Mutating a nanobody against a clostridial thiamine-binding protein domain

The starting design is a 123-residue nanobody that sets its three CDR loops against a mostly helical, acidic face of a thiamine-binding protein domain-containing protein from Clostridia.

Target sequence: MCSVEKITSCQISFTPIGSVEYLSEIRQVLDIIKDSGLEYDVGTISTVVIGGKDRVFKLISDIYEAMDDICNFTIDVKISNLCGCGK

Starting nanobody: QLQLVETGGGLVKPGGSLRLSCVVSGFPVRWYALAWVRQAPGKELEWVSSIHAYDGRKYYEDSVKGRFTISTDNAKNTLYLQMSSLKPEDTAVYYCARARRRDIRDPSKFRHWGQGTQVTVSS

This is the structural model for those sequences.
Amino acid sequence: MCSVEKITSCQISFTPIGSVEYLSEIRQVLDIIKDSGLEYDVGTISTVVIGGKDRVFKLISDIYEAMDDICNFTIDVKISNLCGCGK
Amino acid sequence: QLQLVETGGGLVKPGGSLRLSCVVSGFPVRWYALAWVRQAPGKELEWVSSIHAYDGRKYYEDSVKGRFTISTDNAKNTLYLQMSSLKPEDTAVYYCARARRRDIRDPSKFRHWGQGTQVTVSS
């Protein structure tokens, strides 16, 4: 579960703005998260990811870069060094 | 880092065929829009074709429609341009680049360009 490496958790909420294809855009973001190889949990209003710091930050950047060419959006992120594995 | 490398250019007679490849490293092509752009001697850059790799939508400049086919192979992280019924006016350096979905036909908005591969259509 948790490794000895530094672990980062991140809550990600992607909101497309002014798009008629917003479900397709949300699905693409979810597919990017699923393909990242990070542990993730899709919630009702956001997705939580857990993994190495650099991989988590790269995932956020990858989402931005992929969707920047597709739609207007906001991304809300909450980033923590708490992994939930222990203290 | 990000790198796009074109191959497959060469000399071909009118009516012939070529397949160009653009091998991409640094990002997975499946999430992005990608394009082919060409520059004939003494001319400005001309958009040729674009693809949204995620959903497969394809776009072509009118003069190549029906003769060229754009595609991707996500497993090889590669963009292709299959060219057939080639004409002397198709002679150009062909570049691949990362396109923008909202400006899918405007090379001035593209980024992460490859170095280009020469295509020459001559008798």

All structures and binding changes here are computed predictions, not lab measurements. Numbering runs sequentially along each chain, with no antibody scheme.

In CDR1, R30 pairs with target D35, W31 lies against target D31, I32 and D35, and Y32 covers target E65 and A66. In CDR2, Y54 meets target Q28 and D31, and R57 pairs with target E21. CDR3 supplies salt bridges from R98 to target E65, R100 and R111 to target D69, and R101 to target E21. Each round mutates the baseline, meaning the best nanobody so far.

In round 1, Y54K is a predicted loss for binding. The tyrosine rests against target Q28 and D31 and hydrogen-bonds to D31. Lysine could in principle pair with that aspartate, but the variant cannot be placed reliably, which suggests that charge is no substitute for the ring.

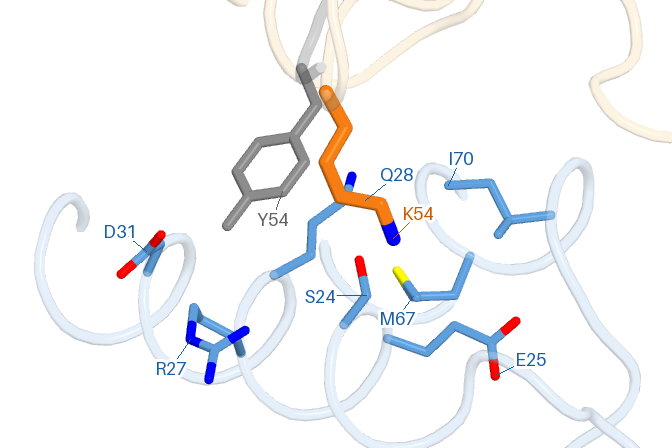
Y54K laid onto the earlier pose near target Q28 and D31, with the old side chain gray, the new one orange and target residues blue. In every panel, a dashed line is a polar contact in that particular model; the text follows the consensus of the predictions, so the two can differ.

After R98K/R100S/R111W in round 2, the nanobody is expected to lose affinity relative to the baseline. These arginines form salt bridges with target E65 and D69, and without them no dependable binding mode emerges. Reduced positive charge is a plausible cause, though no single mutation can be blamed.

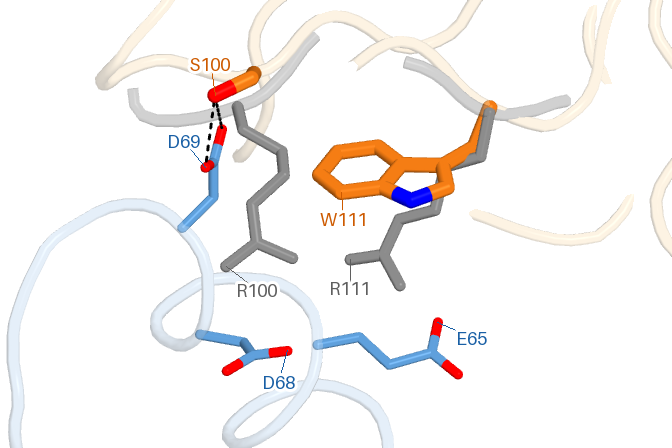
R100S and R111W near target E65, D68 and D69.

Versus the baseline, Y54Q in round 3 is predicted to bind worse. Glutamine can hydrogen-bond, but lacks the flat face that tyrosine presents to target Q28 and D31. Its own contacts are unknown because the pose is uncertain.

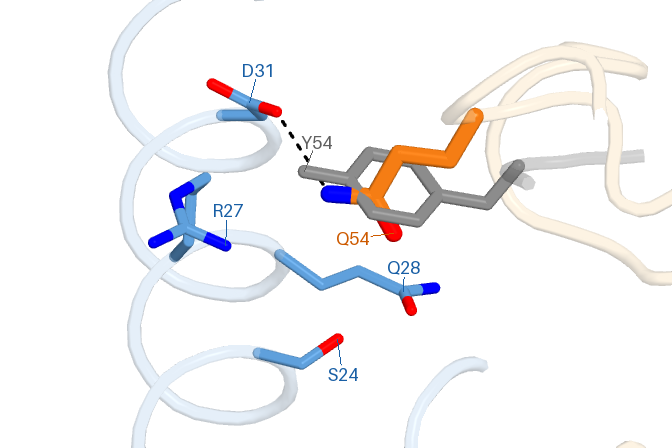
Y54Q beside target R27, Q28 and D31.

Round 4's W31N is a computed loss for binding. Tryptophan spreads across target D31, I32 and D35 and has a backbone hydrogen bond with target Q28. The variant finds no clear placement, perhaps because a small polar side chain cannot cover that stretch of helix.

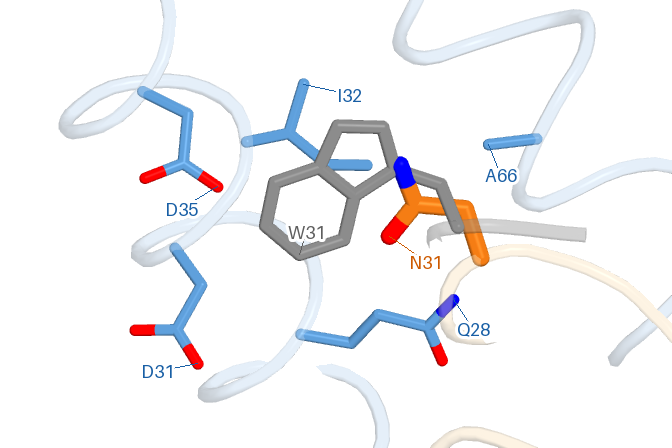
W31N with target Q28, D31, I32 and D35.

After R101H in round 5, predicted affinity is about level with the baseline, so the starting design stays. Histidine keeps the backbone-to-backbone hydrogen bond with target D69 and the contact with target I70. It drops the salt bridge to target E21, which therefore looks dispensable here.

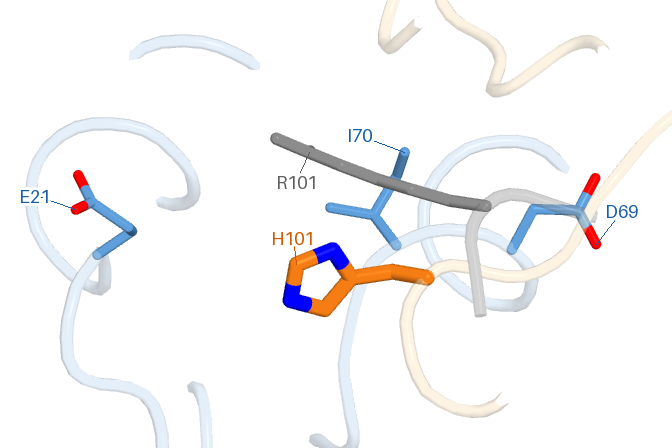
R101H near target E21, D69 and I70.

Against the baseline, Y32L in round 6 is modelled to bind far better, and it is carried forward. Tyrosine sits on target E65 and A66, whereas leucine makes no lasting target contact. Instead, the nanobody's F27 now settles onto target D62, E65 and A66. The benefit seems indirect: the tyrosine may have occupied a surface that suits F27 better.

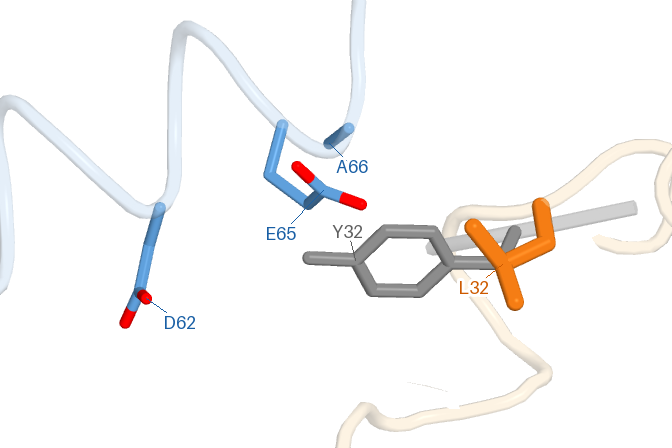
Y32L with target D62, E65 and A66.

In round 7, Y54I is a large predicted loss for binding. In the new baseline, Y54 hydrogen-bonds to the backbone of target R27 as well as engaging target Q28 and D31. Isoleucine has neither ring nor hydroxyl and yields no trustworthy pose, so hydrophobicity alone appears insufficient.

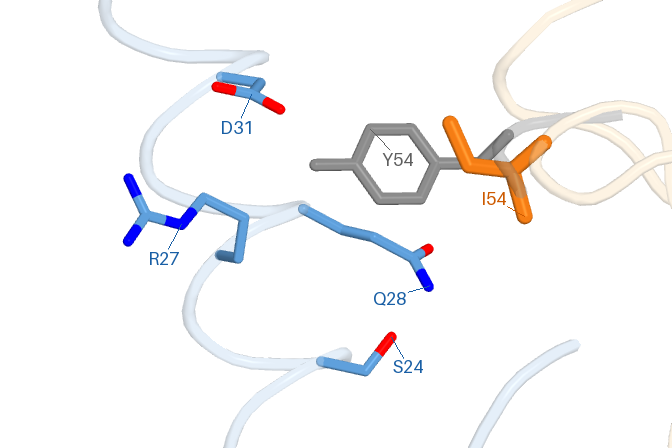
Y54I near target R27, Q28 and D31.

After Y54V in round 8, affinity is expected to fall far below the baseline. The complex is again poorly defined. Valine is shorter still, and presumably cannot replace tyrosine's packing or its hydrogen bonds to target R27 and D31.

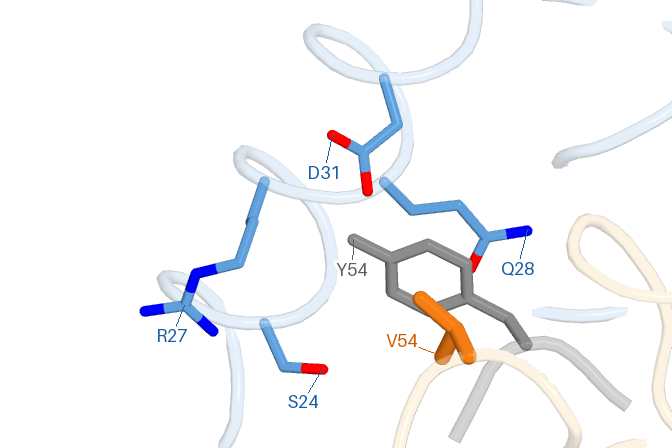
Y54V alongside target R27, Q28 and D31.

Versus the baseline, R101K in round 9 is predicted to bind better, and it is kept. Lysine preserves the salt bridge to target E21, the backbone bond to target D69 and the contact with target I70. It gives up arginine's packing against E21 and a salt bridge to target E25. With nothing added, the contacts do not explain the gain.

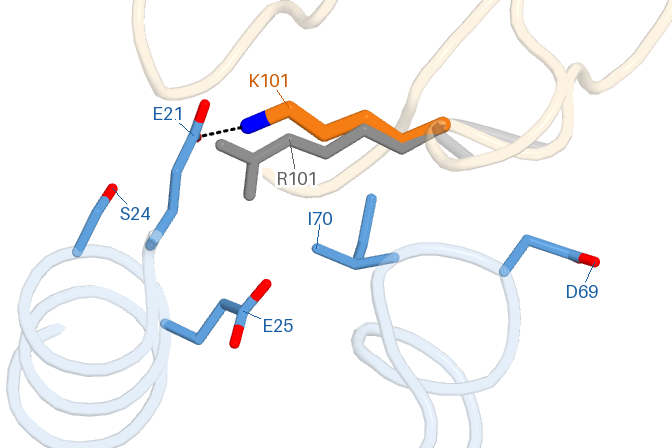
R101K among target E21, E25, D69 and I70.

Round 10's R57K/R98N/R100F is a computed loss for binding. K57 still pairs with target E21, and F100 leans on target D69, which R100 only grazes in this baseline. N98, however, loses arginine's salt bridges to target E65 and D69 and its hydrogen bond to the E65 backbone. That is a likely cost, although this round does not isolate it.

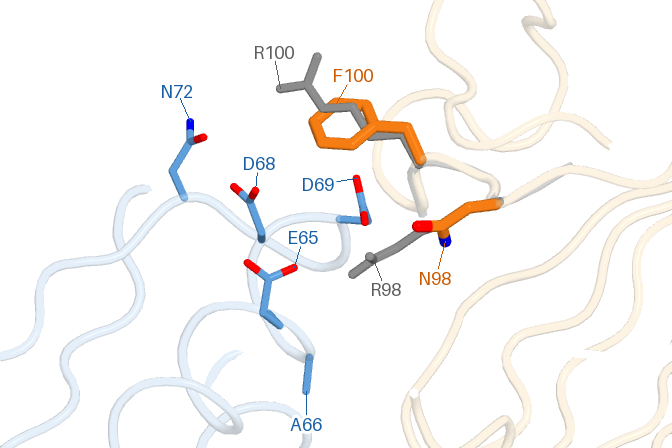
R98N and R100F near target E65, D69 and N72.

After A33I/H52Y/R57T in round 11, the nanobody is expected to gain affinity, and all three mutations join the baseline. I33 rests against target I70, which alanine scarcely reaches. Y52 retains histidine's hydrogen bond to target Q28 and its contact with I70, while T57 abandons the salt bridge to target E21.

Elsewhere, R98 gains packing against target E65, R100 pairs with target D68, and the nanobody's D55 no longer sits near the like-charged target E21. The backbone hydrogen bonds linking W31 to target Q28 and Y54 to target R27 disappear. Better burial of I70 and less repulsion could both contribute, but the credit belongs to the set.

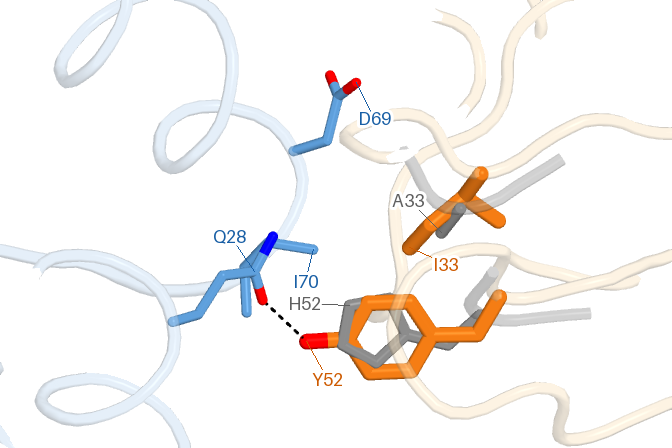
A33I and H52Y with target Q28, D69 and I70.

Compared with the baseline, R98V in round 12 is predicted to bind worse. Arginine bridges target E65 and D69, while the short, uncharged valine only brushes D69. The nanobody's R100 switches its salt bridge from target D68 to D69, apparently without making up the difference. This single mutation supports the suspicion from round 10 that R98 matters.

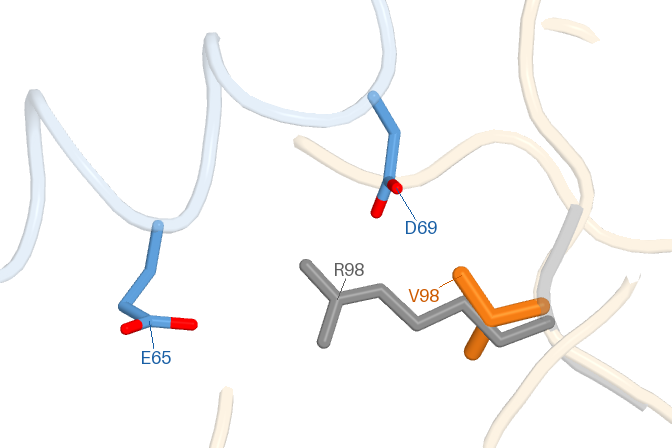
R98V beside target E65 and D69.

In round 13, W31L is a large modelled loss for binding. Tryptophan now spans target Q28, D31, I32, D35 and A66, and leucine holds only the nonpolar I32 and A66. Taken with W31N, this suggests that the site needs the breadth of the indole ring, including its reach over the surrounding polar residues.

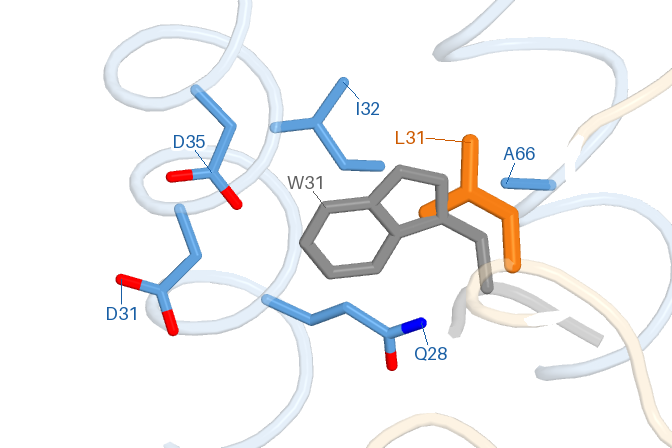
W31L with target Q28, D31, I32, D35 and A66.

After F27H in round 14, predicted affinity drops far below the baseline. Phenylalanine lies across target D62, E65 and A66, but histidine keeps no consistent contact, and the nanobody's R98 also loses its packing against E65. Despite the acids, this patch seems to prefer a nonpolar ring, probably because it exposes alanine's methyl group and the carbon stems of the acidic side chains.

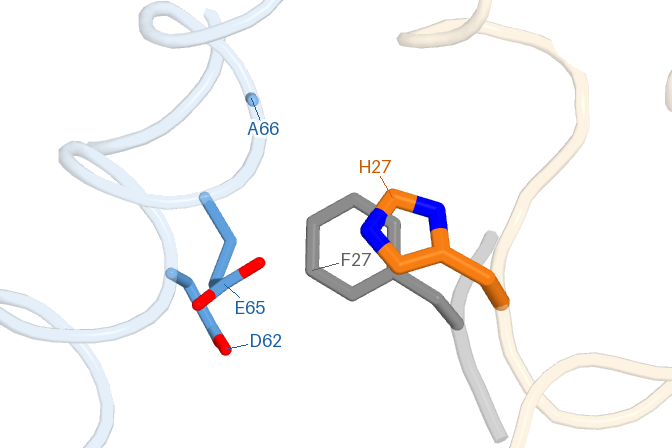
F27H near target D62, E65 and A66.

Versus the baseline, K101R in round 15 is predicted to bind about equally well, so lysine stays. Arginine keeps the contacts with target D69 and I70, pairs with target E25 in place of E21, and adds a hydrogen bond to the I70 backbone. Meanwhile, R98 loses its packing against target E65. Lysine's advantage in round 9 may therefore depend on the surrounding sequence.

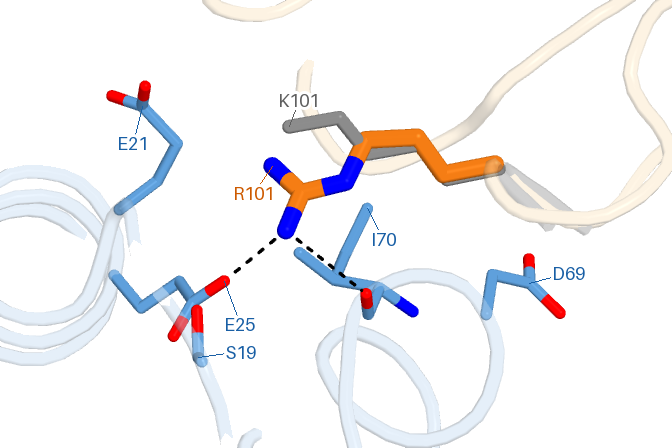
K101R among target E21, E25, D69 and I70.

Round 16 repeats Y54K on the current baseline, where it is a large predicted loss for binding. This time lysine has a defined position, touching target Q28 and forming a salt bridge with target D31, but tyrosine's packing against D31 is gone. In CDR3, packing against target D69 passes from R100 to R98. Even a formed salt bridge seems a poor trade for the ring and hydroxyl.

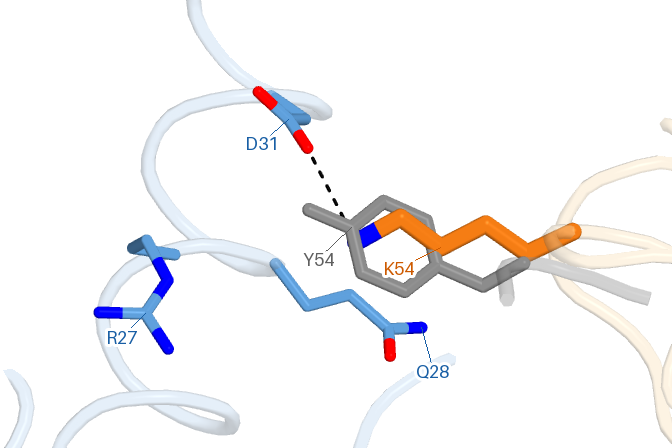
Y54K beside target R27, Q28 and D31.

After Y52F in round 17, computed affinity roughly matches the baseline, and tyrosine is retained. Phenylalanine loses the hydrogen bond to target Q28 but still lies against target I70, so the hydroxyl appears to add little.

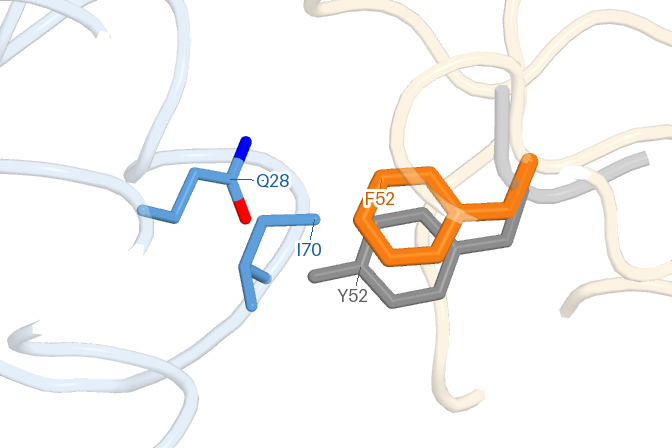
Y52F with target Q28 and I70.

The best design overall is the one from round 11, carrying Y32L/A33I/H52Y/R57T/R101K. It is predicted to bind far better than the start, with a confidently modelled interface.

Final nanobody: QLQLVETGGGLVKPGGSLRLSCVVSGFPVRWLILAWVRQAPGKELEWVSSIYAYDGTKYYEDSVKGRFTISTDNAKNTLYLQMSSLKPEDTAVYYCARARKRDIRDPSKFRHWGQGTQVTVSS

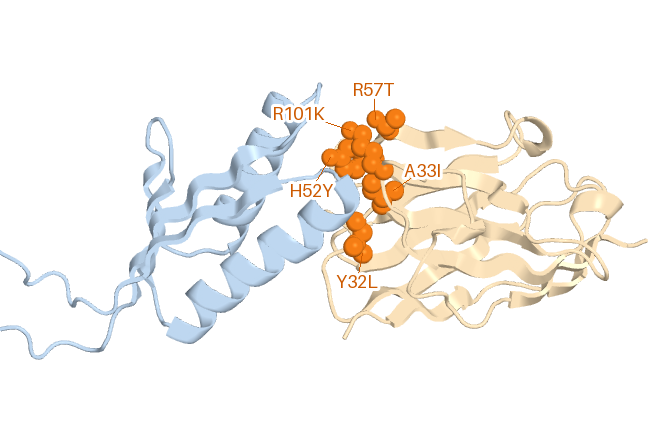
The final complex, with the target pale blue, the nanobody pale orange and side chains that differ from the start as orange spheres.

For this target, the predictions favor aromatic side chains laid against the helices, backed by positive charge in CDR3. The nanobody positions with the strongest evidence are F27 over target D62, E65 and A66, W31 across target I32 and its neighbors, and Y54 on target Q28 and D31. Leucine is preferred to tyrosine at nanobody position 32, apparently because it leaves room for F27. Target I70 is covered by I33 and by a ring at position 52, where tyrosine and phenylalanine do about equally well.

Among the charges, the predictions most clearly favor R98, which reaches target E65 and D69. The nanobody's R30, R100 and R111 also form salt bridges, but none is tested alone. Position 101 is more tolerant, with lysine, arginine and histidine all keeping the backbone bond to target D69. The changes to avoid are shrinking W31, making F27 polar, shortening and neutralizing R98, and trading Y54 for an aliphatic, amide or charged side chain, even one that can pair with target D31.